# Minibinder mutations at a helical site on a spermidine acetyltransferase

A tyrosine on one of the target's helices is the landmark of this site. Nonpolar residues lie beside it, and nearby strands and loops offer charged groups. The target is a spermidine acetyltransferase from Bacilli, and the binder is a 65-residue miniprotein. All structures and binding outcomes here come from computation, and none has been measured.

Target sequence: MPYNIEIKAVATDNFFECIKLEVAESQKSFVASNVFTIAQSYVDKSLIPYAICDENTVVGLAALEYNSVDKHWITRFMIGEKFQGKGYGRQAMQKLIELQAKHDDCERIRLSVVPENNGAITFYEKTGFAMTDEVIDGELVMELLLDKKIFA

Starting binder: MPRFRPNGTAENQRRDMVEIFEILLPRLKDEHGVSDDVLEALRRLFERDPEEALAAVLEILFANE

Computed backbone of the complex, before any changes:
Amino acid sequence: MPYNIEIKAVATDNFFECIKLEVAESQKSFVASNVFTIAQSYVDKSLIPYAICDENTVVGLAALEYNSVDKHWITRFMIGEKFQGKGYGRQAMQKLIELQAKHDDCERIRLSVVPENNGAITFYEKTGFAMTDEVIDGELVMELLLDKKIFA
Amino acid sequence: MPRFRPNGTAENQRRDMVEIFEILLPRLKDEHGVSDDVLEALRRLFERDPEEALAAVLEILFANE
Repeated sequence: MPYNIEIKAVATDNFFECIKLEVAESQKSFVASNVFTIAQSYVDKSLIPYAICDENTVVGLAALEYNSVDKHWITRFMIGEKFQGKGYGRQAMQKLIELQAKHDDCERIRLSVVPENNGAITFYEKTGFAMTDEVIDGELVMELLLDKKIFA
Repeated sequence: MPRFRPNGTAENQRRDMVEIFEILLPRLKDEHGVSDDVLEALRRLFERDPEEALAAVLEILFANE
């Protein structure tokens, strides 16, 4: 059964819930904290953080990035530990891809992943991302190519 | 240049947190009227727990939205 997932901008009414979310202890070396991600968005306006919500509950955080050089990225993506393994990640990722795909110039979406994070790599591959040969700051770059129509 | 460190190790994150903190702290004074006493308290907190200090900075930023 699909959840009622909504992607919301981080704002005063969801901020504290966002920063309380944690990944499993074993995952903390693979994923930047939500505090870091939101703080980064204040100094880097190309990056916009979003709360991943199931109705009134924040279950995860994502951050989408765009600039004219690097184009479209899903720079951060996490589902809180107590919400993992329930299908939230798959549904949230689909909505994030749809959100990026609304941009007329979005021909591909990229993300990076710590090489040791085999769970995330498998998840991204099942979503349709493919490994590239690019490495940024020790992280592997994966990409999803979009088959889009150009709307006039 | 934009920062491409979406995740990374805890050591890399601390270096980036220092950079973000040093950018945000003066803005609390200049844009939000935060007192020098509060700024100094935030600096001391950052030395002990950078993530908690950044969370406190964000609380101030969101309180003024």

The binder's first and third helices lie against the target surface around F15, V35, F36, A39, Y42 and V43, while its N-terminal loop reaches target R76, D137 and E139. Mutations are always in the binder. Each candidate is built on and compared with the reference, the best design so far, which is initially the starting binder.

## P6S, L58N and F62V

With P6S, L58N and F62V, predicted binding is much weaker. In the third helix, L58 lies against target F15, V35, I38, A39 and Y42, whereas N58 keeps only F15. V62 gives up the broad contact of F62 and merely grazes target T12. The pose shifts, and although S6 adds a hydrogen bond to target D137, the lost nonpolar packing probably outweighs it.

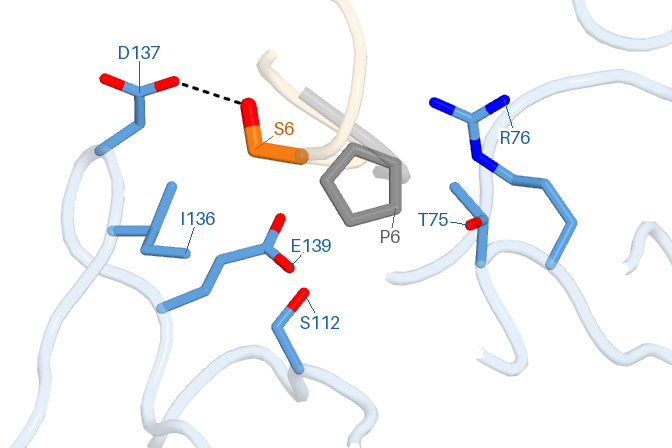
P6S near target R76, D137 and E139, with the old side chain gray, the new one orange and target residues blue. In every panel, a dashed line is a polar contact in that particular model; the text follows the consensus of the predictions, so the two can differ.

## P6M, Q13N and L61Y

The combination of P6M, Q13N and L61Y leaves computed binding about level, so the reference stays. M6 keeps the backbone hydrogen bond to target R76, which needs no particular side chain. Position 13, in the first helix, only brushes the target with either amide. Y61 rests against target Y42, as the leucine does.

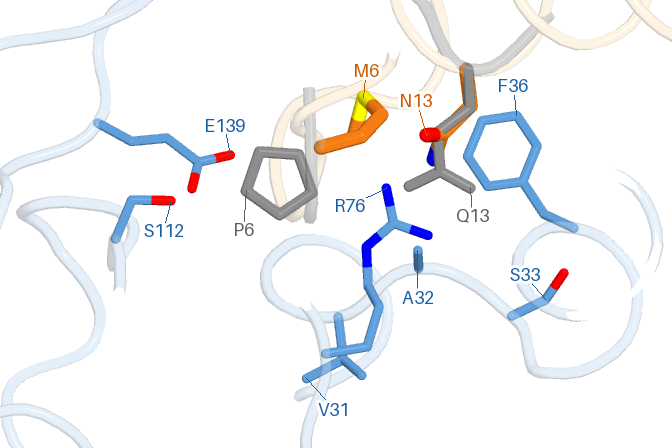
P6M and Q13N with target A32, F36 and R76.

## N7R and A55R

Predicted binding is essentially unchanged by N7R and A55R, and neither is kept. In the loop, R7 gives up the asparagine's hydrogen bonds to target A32 and E139, bonding instead to the backbone of F30 and reaching V114. In the third helix, R55 adds target I19 to the alanine's contact with V35. Binder P6 loses its bond to target R76, and gains and losses may cancel.

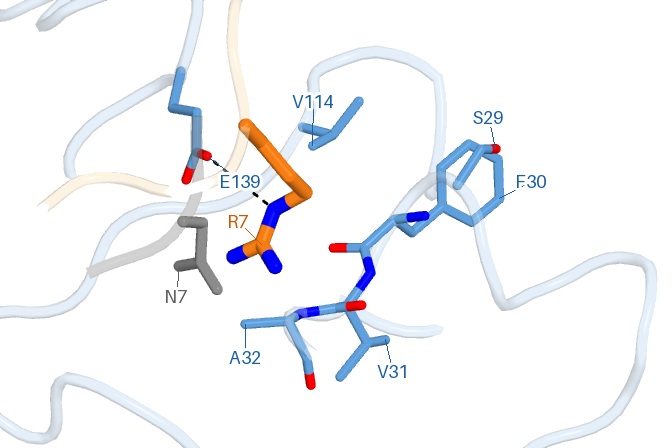
N7R with target F30, V31, V114 and E139, the old binder overlaid on the new pose.

## L58F, L61K and F62D

The candidate with L58F, L61K and F62D is a far poorer predicted binder. It cannot be placed reliably on the target, so its contacts are unknown. All the replaced residues meet target Y42 in the reference. Putting charges on this nonpolar face while enlarging position 58 plausibly disrupts it, though the effects cannot be separated.

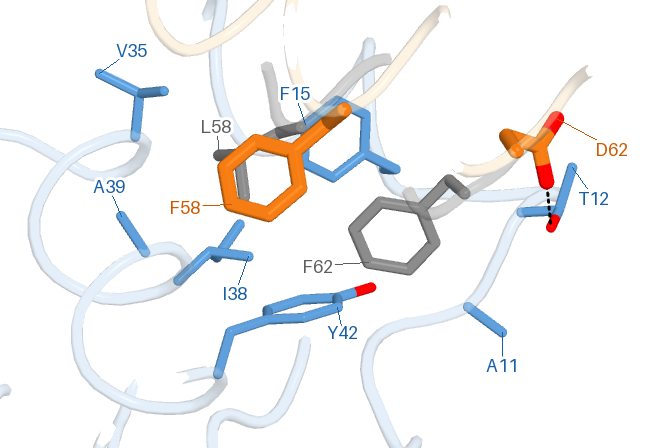
L58F and F62D with target F15, I38 and Y42.

## R3I, F4H and P6Y

R3I, F4H and P6Y, all in the N-terminal loop, are computed to be roughly neutral and are not carried forward. I3 loses the arginine's faint contacts, H4 gains a backbone hydrogen bond to target Q40, and Y6 retains the one to R76. Binder R5 gives up its own bond to R76 and touches target W73. The loop seems able to trade contacts at little net cost.

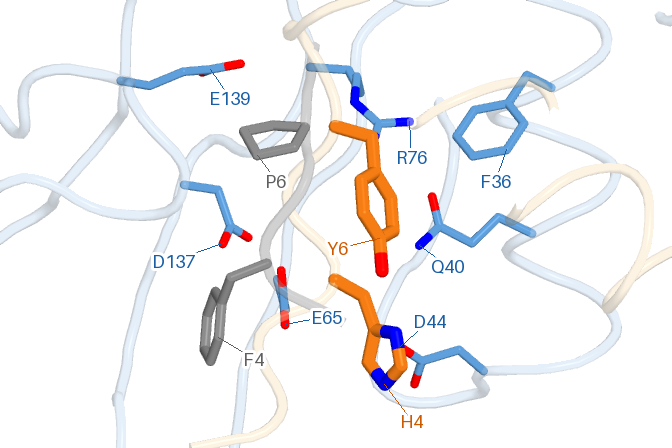
F4H and P6Y with target Q40, R76 and D137.

## M17L, E51Q and L58K

Computed binding goes down sharply with M17L, E51Q and L58K, and no dependable pose emerges. In the reference, binder M17 touches target F36, and binder E51 hydrogen-bonds to target S33. Their replacements are chemically mild. L58K is the likelier cause, since it brings a charge to a position surrounded by nonpolar target side chains.

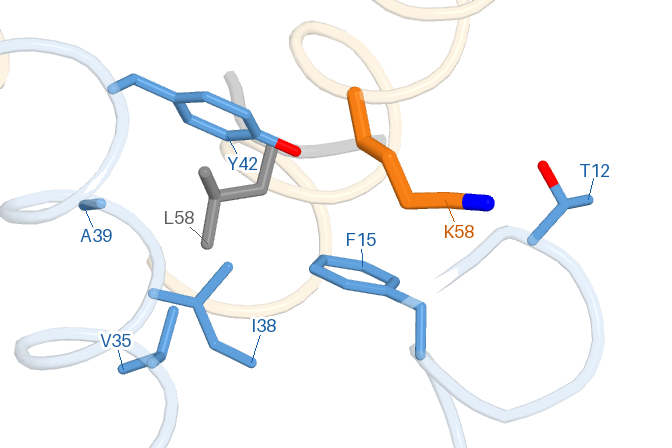
L58K with target F15, V35, I38, A39 and Y42.

## P6R, A55L and L61F

With P6R, A55L and L61F, predicted binding is stronger, and this candidate becomes the reference. Where A55 reaches only target V35, L55 also meets F15 and I19, covering more nonpolar surface. F61 keeps the contact with target Y42, which binder L24 now joins, and R6 preserves the backbone bond to target R76. The wider reach of L55 is an attractive explanation, but no mutation is tested alone.

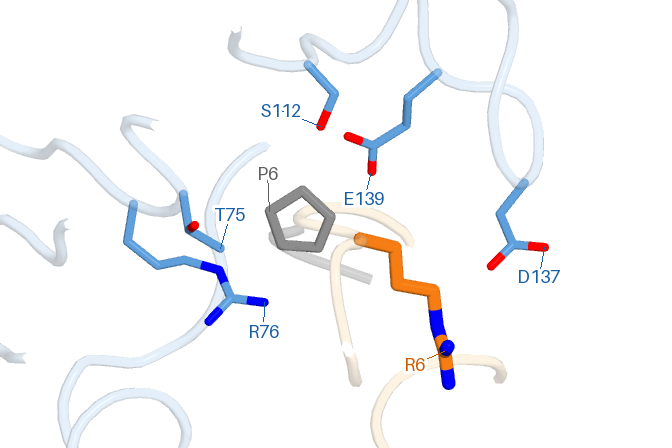
P6R with target T75, R76, D137 and E139.

## N7T and F62I

Adding N7T and F62I is computed to be favorable, and both pass into the new reference. T7 keeps a hydrogen bond to target E139 but drops those that N7 makes here with V31, A32, R76 and S112. I62 stays against target A11, T12 and F15, leaves I38 and Y42, and gains a backbone bond to T12. The interface mostly sheds contacts, so they do not readily explain the gain.

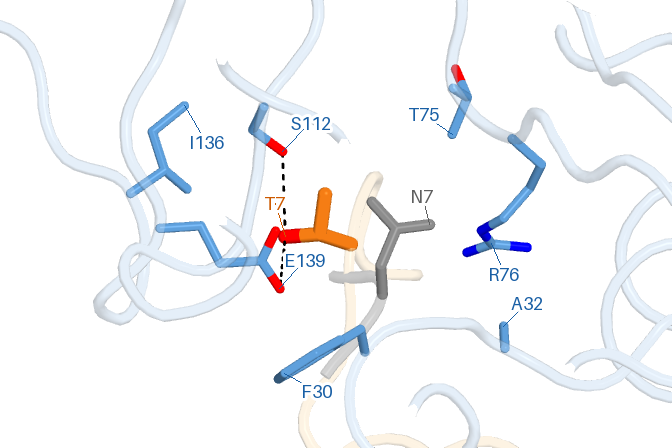
N7T with target A32, R76, S112 and E139.

## R6V, T7D and I62Y

R6V, T7D and I62Y make a poorer predicted binder. In the current reference, R6 forms a salt bridge with target E65, lies along W73 and T75, and bonds to R76. V6 loses all this and sits by target A32 and F36. D7 hardly reaches target E139, perhaps because like charges repel. Y62 restores contact with target I38 and Y42, but any benefit is insufficient.

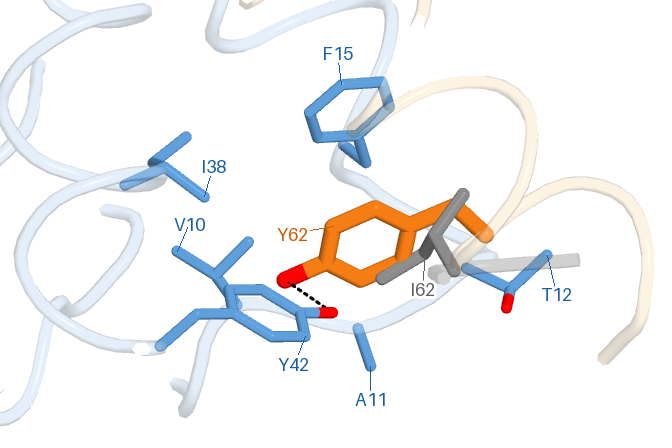
I62Y with target A11, T12, F15, I38 and Y42.

## L24Q, L55R and F61L

Computed binding goes down with L24Q, L55R and F61L. In the first helix, Q24 keeps target V43 but loses Y42. R55 retains target I19 and V35 without F15, while L61 still touches Y42. Loop hydrogen bonds to target R76 and E139 also disappear. Arginine at 55 appears tolerated in place of alanine, yet it may cover this nonpolar patch less well than leucine.

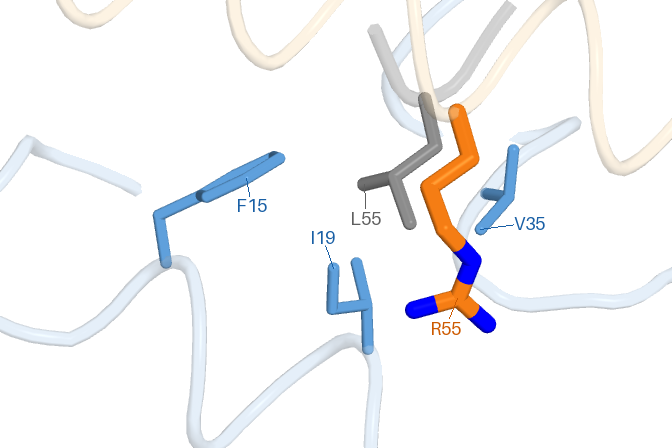
L55R with target F15, I19 and V35.

## I20L and L24Q

Together, I20L and L24Q are computed to be strongly unfavorable. L20 meets the same target residues as the isoleucine: F36, A39, Q40 and V43. Q24 exchanges packing against target Y42 for a hydrogen bond to the backbone of A39. Binder F4, L54 and E59 also lose contacts, suggesting that altered shape and polarity in the first helix disturb how the whole binder sits.

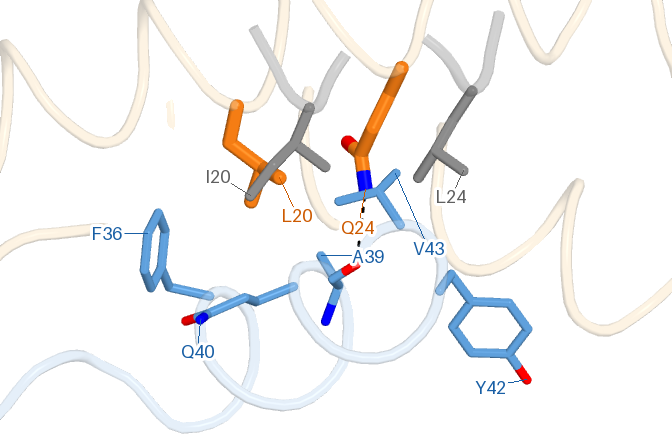
I20L and L24Q with target F36, A39, Q40, Y42 and V43.

## R5S and L24Q

Predicted binding is weaker when R5S accompanies L24Q. R5 forms a salt bridge with target D137 and a backbone bond to R76, and the short, neutral serine keeps neither. Q24 again loses target Y42. Every candidate with L24Q falls behind, which suggests a preference for leucine there, although the mutation never appears alone.

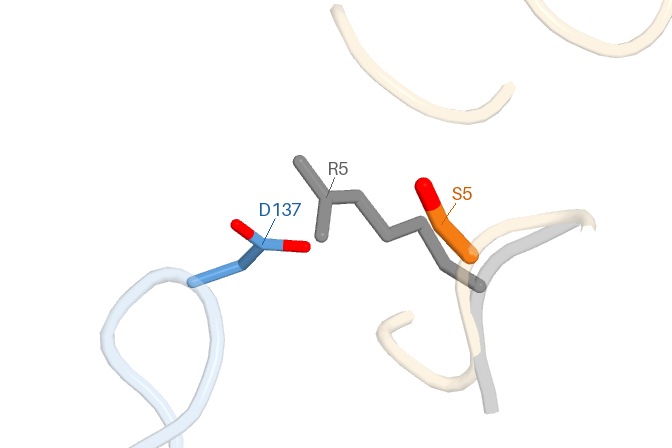
R5S with target D137.

## L55F and F61A

The pair L55F and F61A is computed to be unfavorable. F55 touches target F15, F16 and I19 but loses V35, as does binder L58. A61 still meets target Y42, with only a methyl group to offer. The bulky ring may fit its patch less well than leucine, the alanine may leave Y42 poorly covered, or both.

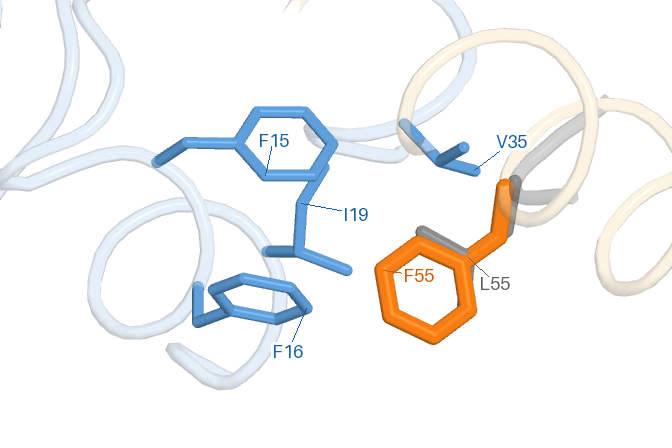
L55F with target F15, F16, I19 and V35.

## F4L and I62E

F4L with I62E gives a poorer predicted binder. The smaller L4 keeps target Q40 but no longer reaches V43. E62 hydrogen-bonds to target T12 and Y42, while the binder's own E65 loses its bond to Y42. The new bonds may not repay the cost of placing a carboxylate against target F15.

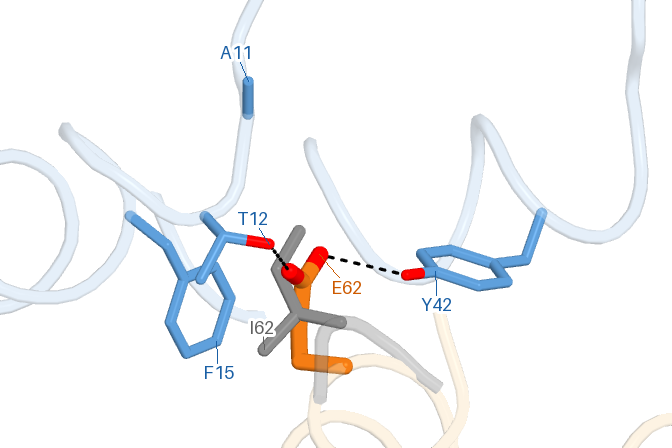
I62E with target A11, T12, F15 and Y42.

## R6V, L58F and I62T

With R6V, L58F and I62T, computed binding goes down steeply, and the binder's placement is too uncertain to read contacts from. Valine cannot form the salt bridge of R6 with target E65, and threonine offers target F15 less nonpolar surface than I62. Both candidates containing L58F lack a reliable pose, hinting that the ring does not fit between target F15 and Y42.

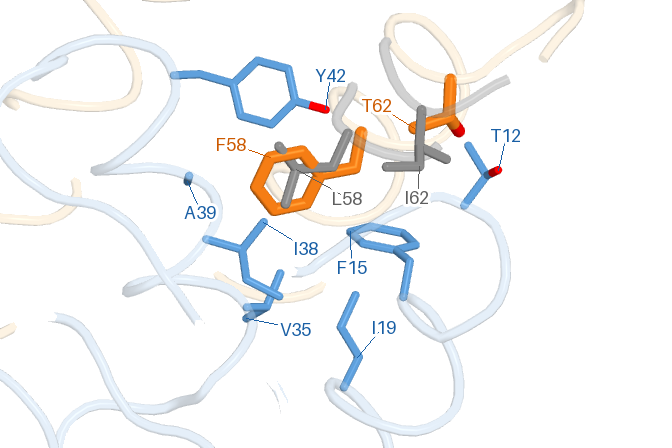
L58F and I62T with target T12, F15, I38 and Y42.

## R27E and E59D

Predicted binding is weaker with R27E and E59D. From the first helix, R27 hydrogen-bonds to the backbone of target Y42. Glutamate cannot donate such a bond, and E27 makes no lasting contact. In the third helix, E59 lies against target F16, which the shorter D59 only skims. Either loss could account for the decline.

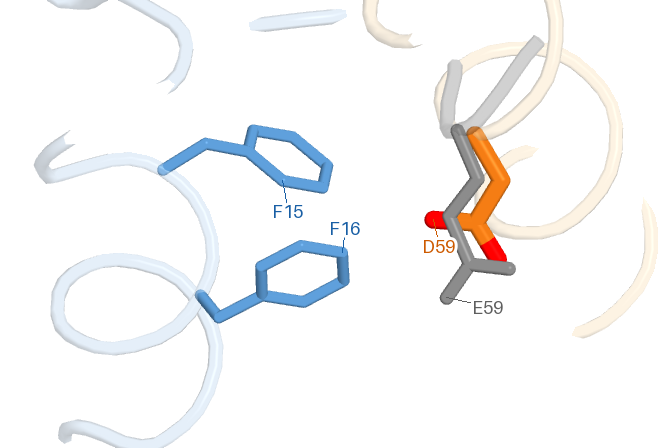
E59D with target F15 and F16.

## F4Y and L54N

Computed binding goes down with F4Y and L54N. Y4 preserves the phenylalanine's contacts with target Q40 and V43. N54, in the third helix, loses the leucine's contact with target A39 and only grazes V35. The polar residue at 54 is thus the more likely cause, as it leaves nonpolar surface less well covered.

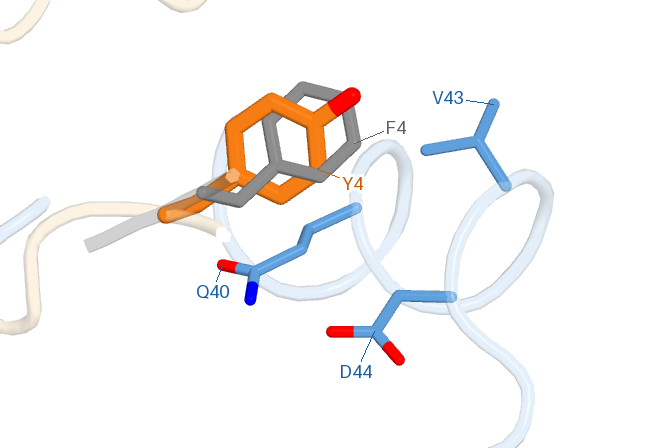
F4Y with target Q40, V43 and D44.

## L58H and E59L

L58H and E59L yield a much poorer predicted binder. H58 keeps target F15, I38 and Y42 but loses V35 and A39, and binder E51 and L55 also lose V35. L59 maintains the contact with target F16. The flat, polar histidine ring probably cannot fill the space that leucine occupies.

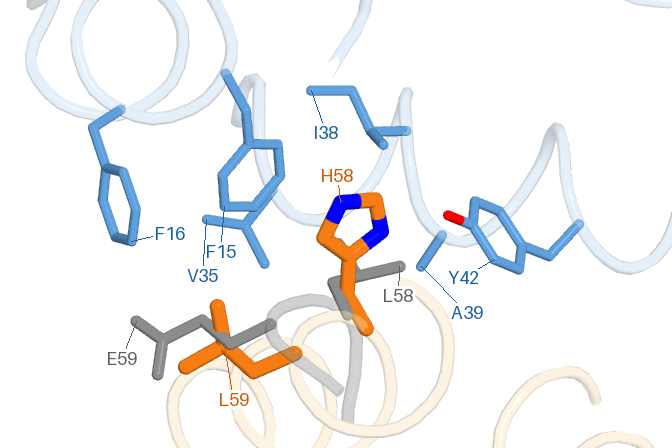
L58H and E59L with target F15, F16, V35, A39 and Y42.

## Q13I and L58I

Q13I and L58I leave predicted binding about the same, and the reference stands. Position 13 remains marginal, just brushing target F36, and binder T7 loses its bond to target E139. I58 retains contact with target F15, V35, I38, A39 and Y42, suggesting that an aliphatic side chain of leucine's size is what suits this position.

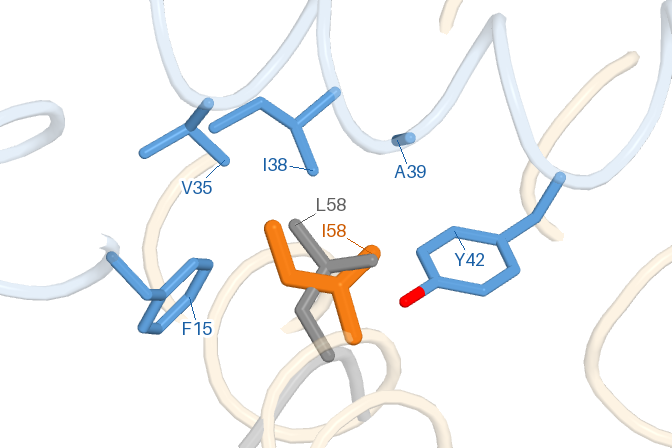
L58I with target F15, V35, I38, A39 and Y42.

## The resulting design

The best design overall carries P6R, N7T, A55L, L61F and F62I. It is a better predicted binder than the starting sequence, and its interface is modelled with confidence.

Final binder: MPRFRRTGTAENQRRDMVEIFEILLPRLKDEHGVSDDVLEALRRLFERDPEEALLAVLEIFIANE

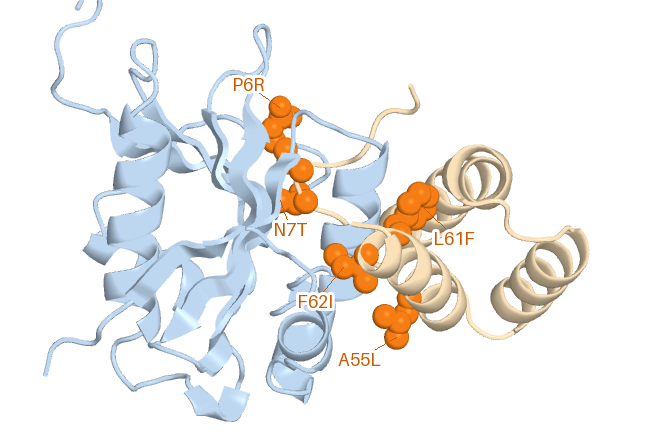
The whole final complex, with the target pale blue, the binder pale orange and side chains that differ from the start as orange spheres.

## What the target wants from a binder

The predictions favor a nonpolar core centered on binder position 58, where leucine or isoleucine spans target F15, V35, I38, A39 and Y42. Every candidate with asparagine, lysine, histidine or phenylalanine there is a far poorer predicted binder. Around it, they favor leucine at 54 against target A39, leucine at 55 against F15, I19 and V35, phenylalanine at 61 against Y42, and isoleucine at 62 against A11, T12 and F15. In the first helix, binder I20 and L24 cover the target surface from F36 to V43.

At the edges, the predictions favor arginines at binder positions 5 and 6 for target D137 and E65, threonine at 7 for target E139, and arginine at 27 for the backbone of target Y42. Binder positions 3 and 13 appear permissive.

The changes to avoid are polar or charged residues at 24, 54, 58 and 62, rings at 58, and loss of the edge arginines. Because mutations are tested in groups, these preferences for individual positions remain inferences.